# Shaping a minibinder for a HicB-like antitoxin

The target, a HicB-like antitoxin domain-containing protein from Colwelliaceae: MRFPIVLLFNPEKNDYKITVPDMPGCECRAKTMDMGLNEIIAVIESHLSLLAEYSEDIPKASTFETHVSKMEYRGGVWAVVDIDITPFLGKSHKINVTLPELLIKKIDERVATDAEHKTRSGFLATAAINELKNQL

The 64-residue starting binder: SKYEEYDITDKKGNKVILAGPENSDEVLKDLLKLIKKLAKQTKSEELRKKYEKIIKKVEERLKQ

The target's site includes a strand running from V77 to D82, a helix carrying M33, D34, L37, N38 and I41, and aromatics such as F9, Y16 and F64. All structures and binding effects here are computed and have not been tested experimentally.

Each candidate swaps binder residues in the baseline, the best design so far.

## L31H

L31, in the binder's first helix, rests against target M33. In the modeled complex, L31H is predicted to bind far less favorably than the baseline. No reliable pose emerges; polar histidine probably suits methionine's greasy side chain poorly.

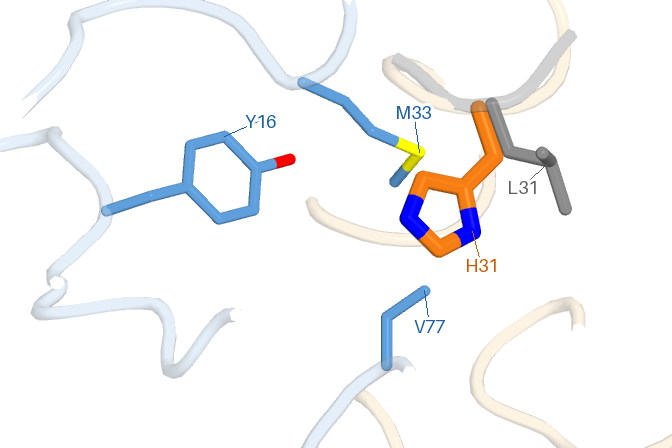
L31H laid onto the earlier pose near target Y16, M33 and V77, with the old side chain gray, the new one orange and the target blue. The close-ups each come from a single predicted structure, whose polar contacts are dashed; the text goes by what most predictions agree on, which may be fewer bonds.

## D30F

Neighboring D30 hydrogen-bonds to target Y16 and the M33 backbone, and touches T32. D30F is worth a look because it severely impairs predicted binding. The pose is uncertain, but phenylalanine cannot make those hydrogen bonds.

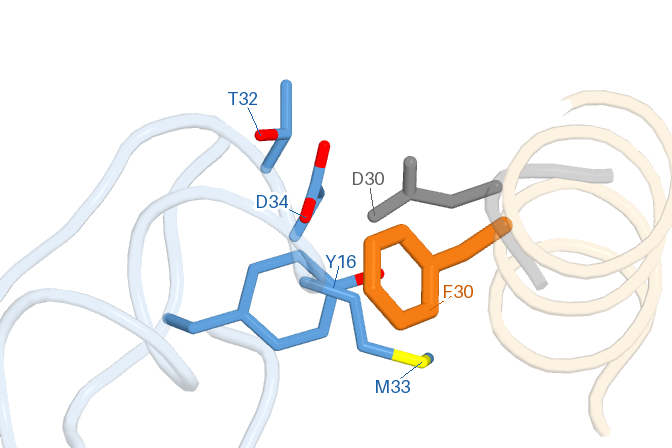
D30F laid onto the earlier pose beside target Y16, T32, M33 and D34.

## K15P and I17Y

On the binder's second strand, K15 grazes target V80, and I17 grazes V77 through A79. On predicted binding, the advantage goes to the baseline. The variant finds no dependable pose. Proline may distort the strand, or tyrosine may crowd it.

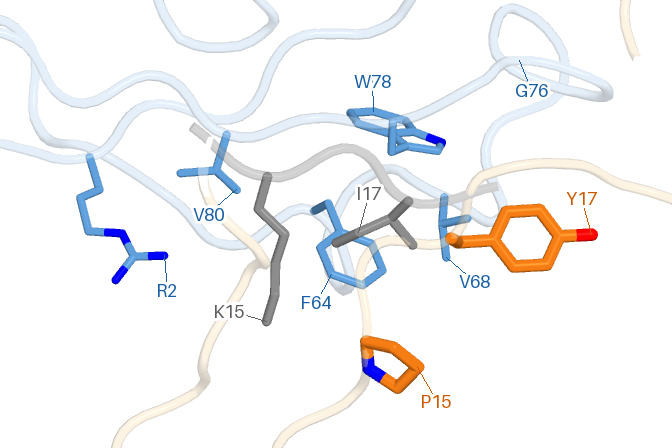
K15P and I17Y near target F64, W78 and V80.

## N23V

Loop residue N23 only brushes target G75, G76 and V77. The binder bearing N23V is predicted to engage more tightly and becomes the baseline. Its valine settles against target V77, a plausible hydrophobic match, while binder V27 gains contact with target Y16.

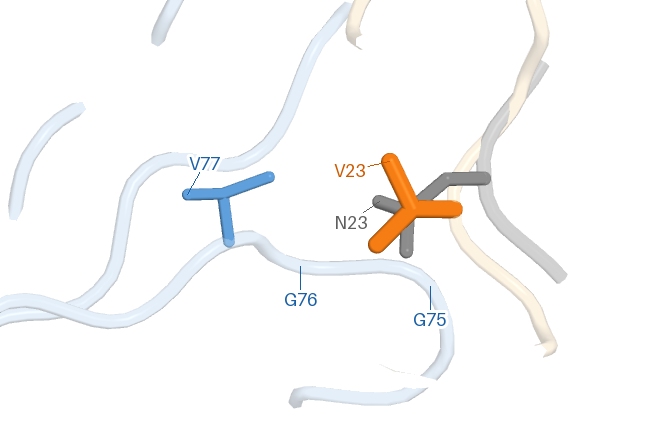
N23V beside target G75, G76 and V77.

## Y3M, V23M and K37I

Binder loop residues Y3 and V23 touch target F64/V68 and V77, respectively, while helical K37 salt-bridges target D34. The variant is computed to bind far less favorably, with no trustworthy pose. Losing the ring, the compact valine or the charge could each be responsible.

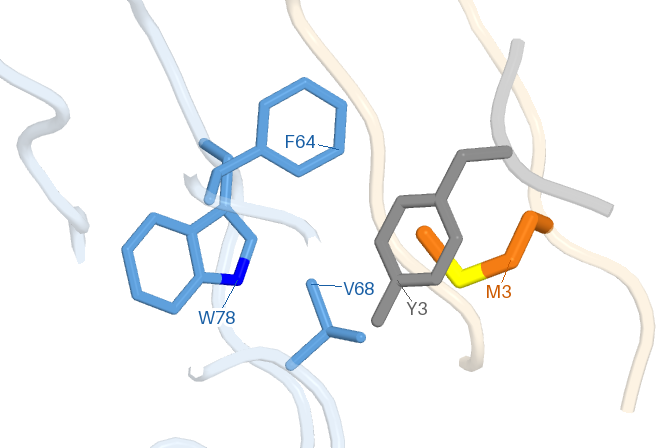
Y3M near target F64, V68 and W78.

## D10N, K15F and V16I

On the binder's strands, D10 has no lasting contact, K15 now touches target L37, and V16 pairs backbones with target V80. This trio is worth a look because it improves predicted binding, and it is carried forward.

Binder F15 reaches target L37, I41 and V81, a hydrophobic patch that should suit a ring. N10 hydrogen-bonds to target N38, which binder K12 also now touches, and I16 keeps the pairing. No swap earns the credit alone.

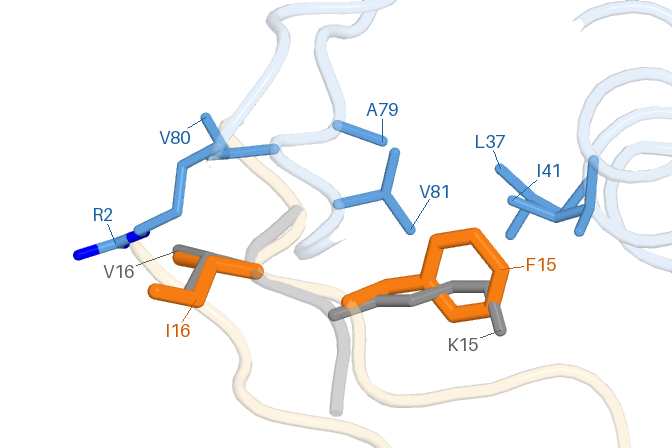
K15F and V16I near target L37, I41, V80 and V81.

## L34H and K37N

In the binder's first helix, L34 lies against target M33 and D34, and K37 supplies the salt bridge. Predicted binding favors the baseline by a wide margin.

H34 hydrogen-bonds to target D34 but leaves M33, N37 has no steady partner, and the contacts with target N38 vanish. The new bond apparently cannot replace the lost packing and charge pairing.

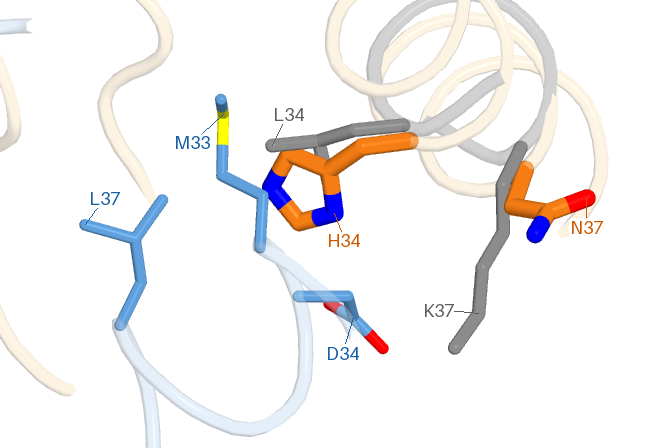
L34H and K37N beside target M33, D34 and L37.

## Y3F, F15H and V27I

Binder Y3 touches target F64 and V68, F15 covers the L37 patch, and helical V27 meets target F9, Y16 and V77. The binder bearing these swaps is expected to engage far less tightly.

F3 keeps its partners, but H15 abandons the patch, I27 loses target Y16, and the contacts with target N38 disappear. Lost hydrophobic packing is a likely cause, though the swaps are not separated.

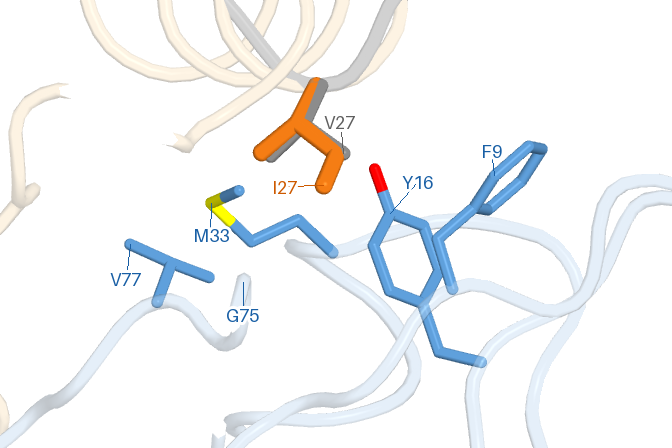
V27I among target F9, Y16 and V77.

## I54Q

I54, in the binder's second helix, has no steady target contact. In simulations, I54Q is predicted to bind more favorably, and it becomes the baseline. Glutamine makes no steady contact either, so the interface does not explain the gain.

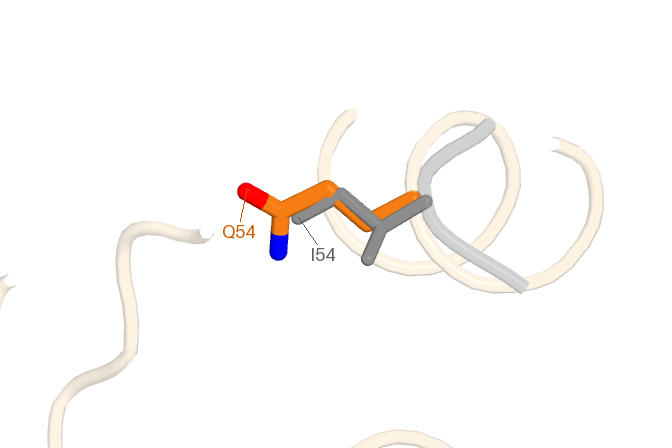
I54Q, with no target residue close enough to draw.

## N10D, E26L and L34F

Binder N10 bonds to target N38, helical E26 leans on target F9, and L34 meets target M33 and D34. The combination leaves predicted binding about level, so the baseline stays.

L26 keeps target F9, F34 adds target L37, and binder N14 gains target V81 and D82. Meanwhile D10 loses the hydrogen bond, and binder K12 leaves target N38 and I41. Gains and losses may cancel.

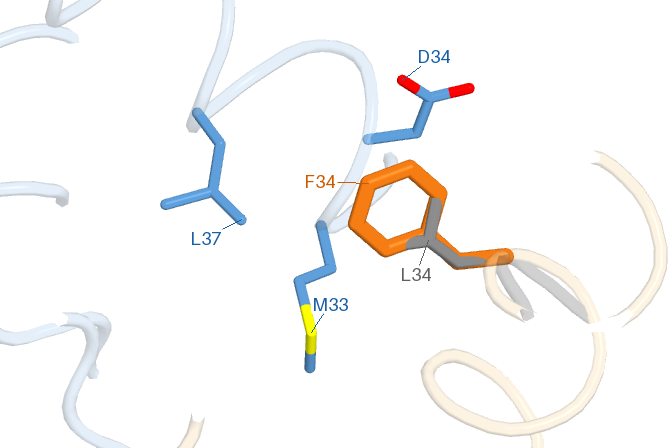
L34F beside target M33, D34 and L37.

## D7N

D7, on the binder's first strand, has no lasting target partner. Against the baseline, predicted binding is roughly a tie, and the swap is dropped. Asparagine finds no partner either, suggesting this charge matters little.

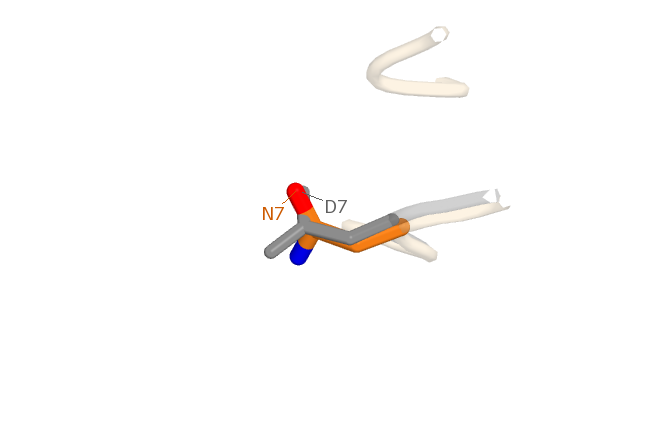
D7N, with no target residue near enough to show.

## L18Q, E26Y and L31R

Binder strand residue L18 touches target F64 and W78 and pairs with W78's backbone. E26 touches target F9, and L31 target M33. The binder bearing all three swaps is predicted to engage far less tightly.

Y26 adds target N14 and Y16, plus hydrogen bonds to the target backbone. But Q18 loses its packing against W78, R31 leaves M33, and binder V23 and V27 release target V77. As with L31H, a polar replacement for leucine may be costly.

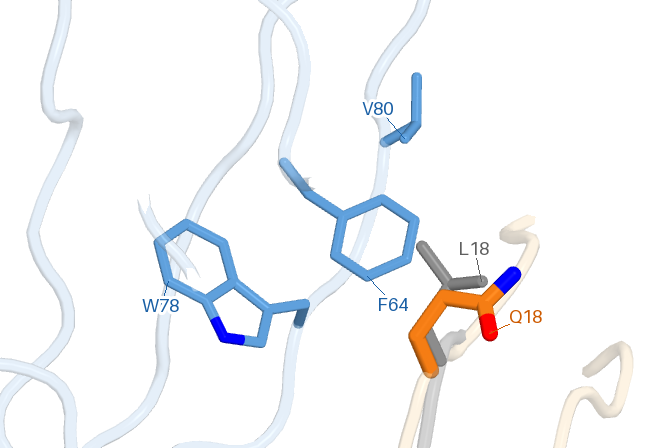
L18Q near target F64, W78 and V80.

## I17L

On the binder's second strand, I17 now rests on target A79. The I17L variant is computed to bind less favorably than the baseline. Leucine shifts to target L37 and V77, and binder I16 loses its backbone bond to target V80. Isoleucine's branching near the backbone probably holds this strand in place better.

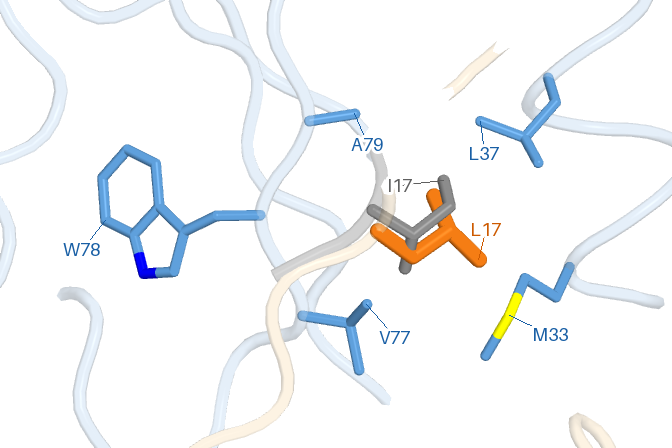
I17L among target L37, V77 and A79.

## V27L

Binder V27 nestles among target F9, Y16 and V77. V27L is worth a look because it sharply weakens predicted binding. Leucine keeps those partners, but binder I17 loses target A79 and binder D30 loses target T32. Together with the V27I candidate, this suggests there is little room beyond valine.

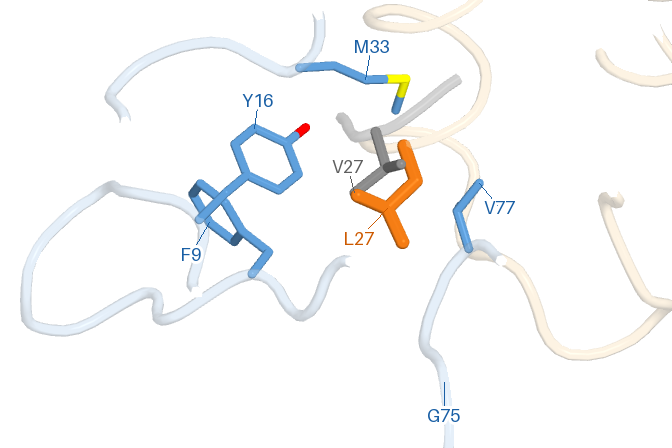
V27L among target F9, Y16 and V77.

## E4D and N14R

On the binder's strands, E4 has no steady contact and N14 skims target V80 through D82. Predicted binding gives the advantage to the variant, which becomes the baseline. D4 still has no partner, and R14 sits near the like-charged target R2, so the contacts leave the gain unexplained.

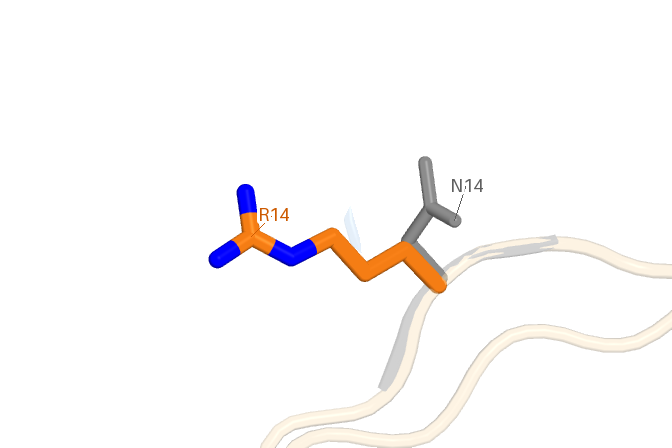
N14R, with no target residue drawn nearby.

## A19E and E26S

Binder A19, on the second strand, grazes target V77, while E26 leans on target F9. The binder bearing both swaps is expected to engage less tightly. E19 has no steady contact, and S26 hardly reaches F9. Serine may be too short, or glutamate unwelcome near a hydrophobic surface.

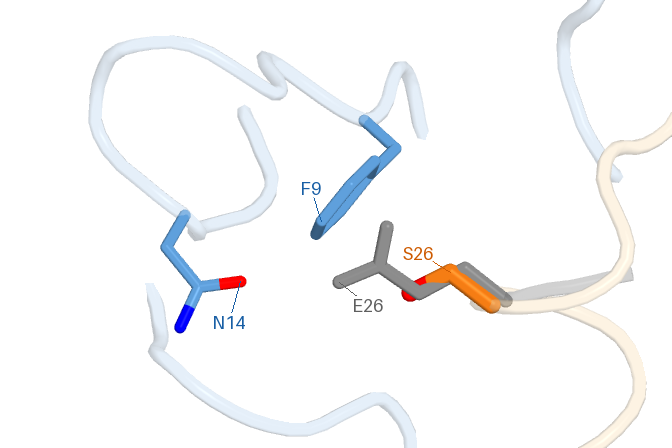
E26S near target F9 and N14.

## L18S and L34F

Binder L18 touches target F64 and W78, and L34 meets target M33 and D34. In the modeled complex, this variant is predicted to bind less favorably than the baseline.

S18 keeps the backbone bond but loses its packing against W78. F34 again adds target L37, while binder D30 loses packing on target M33. Since L34F appeared in a tie earlier, L18S is the likelier cause.

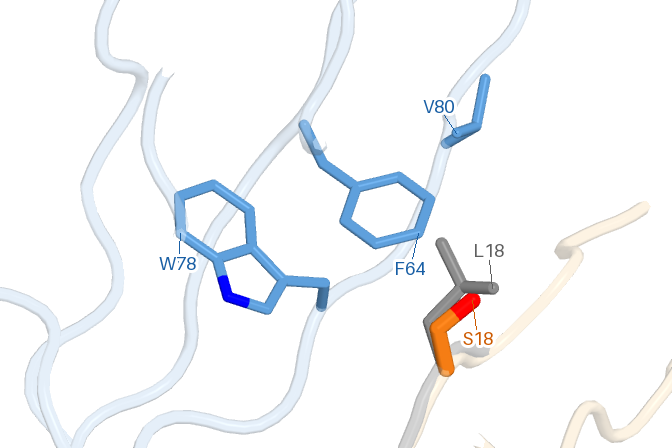
L18S near target F64, W78 and V80.

## What this target wants

The best design carries E4D, D10N, N14R, K15F, V16I, N23V and I54Q. Its predicted binding is far better than the starting binder's, and its interface is confidently modeled.

Its sequence: SKYDEYDITNKKGRFIILAGPEVSDEVLKDLLKLIKKLAKQTKSEELRKKYEKQIKKVEERLKQ

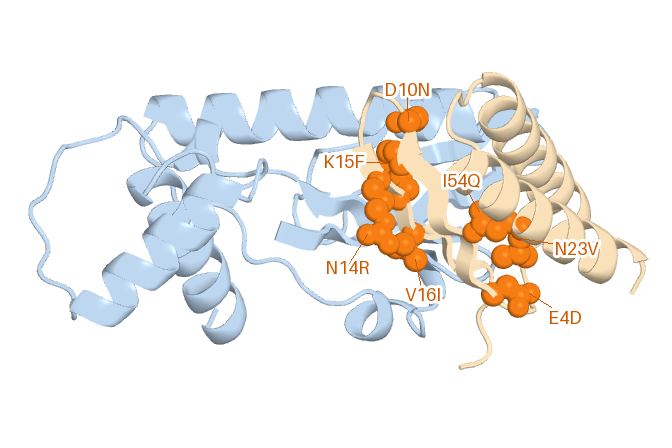
The final complex, with the target pale blue, the binder pale orange and the changed side chains as orange spheres.

The predictions favor a binder strand whose positions 16 and 18 pair backbones with target V80 and W78. Along it, they favor phenylalanine at 15 for target L37, I41 and V81, isoleucine at 17 for A79, and leucine at 18 for F64 and W78. Binder Y3 also covers target F64, along with V68.

In the following loop and helix, they favor compact valines at 23 and 27 around target V77, a side chain at 26 long enough to reach target F9, and hydrophobic residues at 31 and 34 against target M33. Binder D30 supplies hydrogen bonds to target Y16 and the M33 backbone. Binder E22 and K37 form salt bridges with target R74 and D34, and binder N10 bonds to target N38, though none of these three positions was swapped on its own.

The predictions argue against enlarging binder position 27, reshaping 17, putting a hydrophobic ring at 30, or making the hydrophobic contacts polar, with the evidence at 15, 18 and 34 coming only from combined swaps.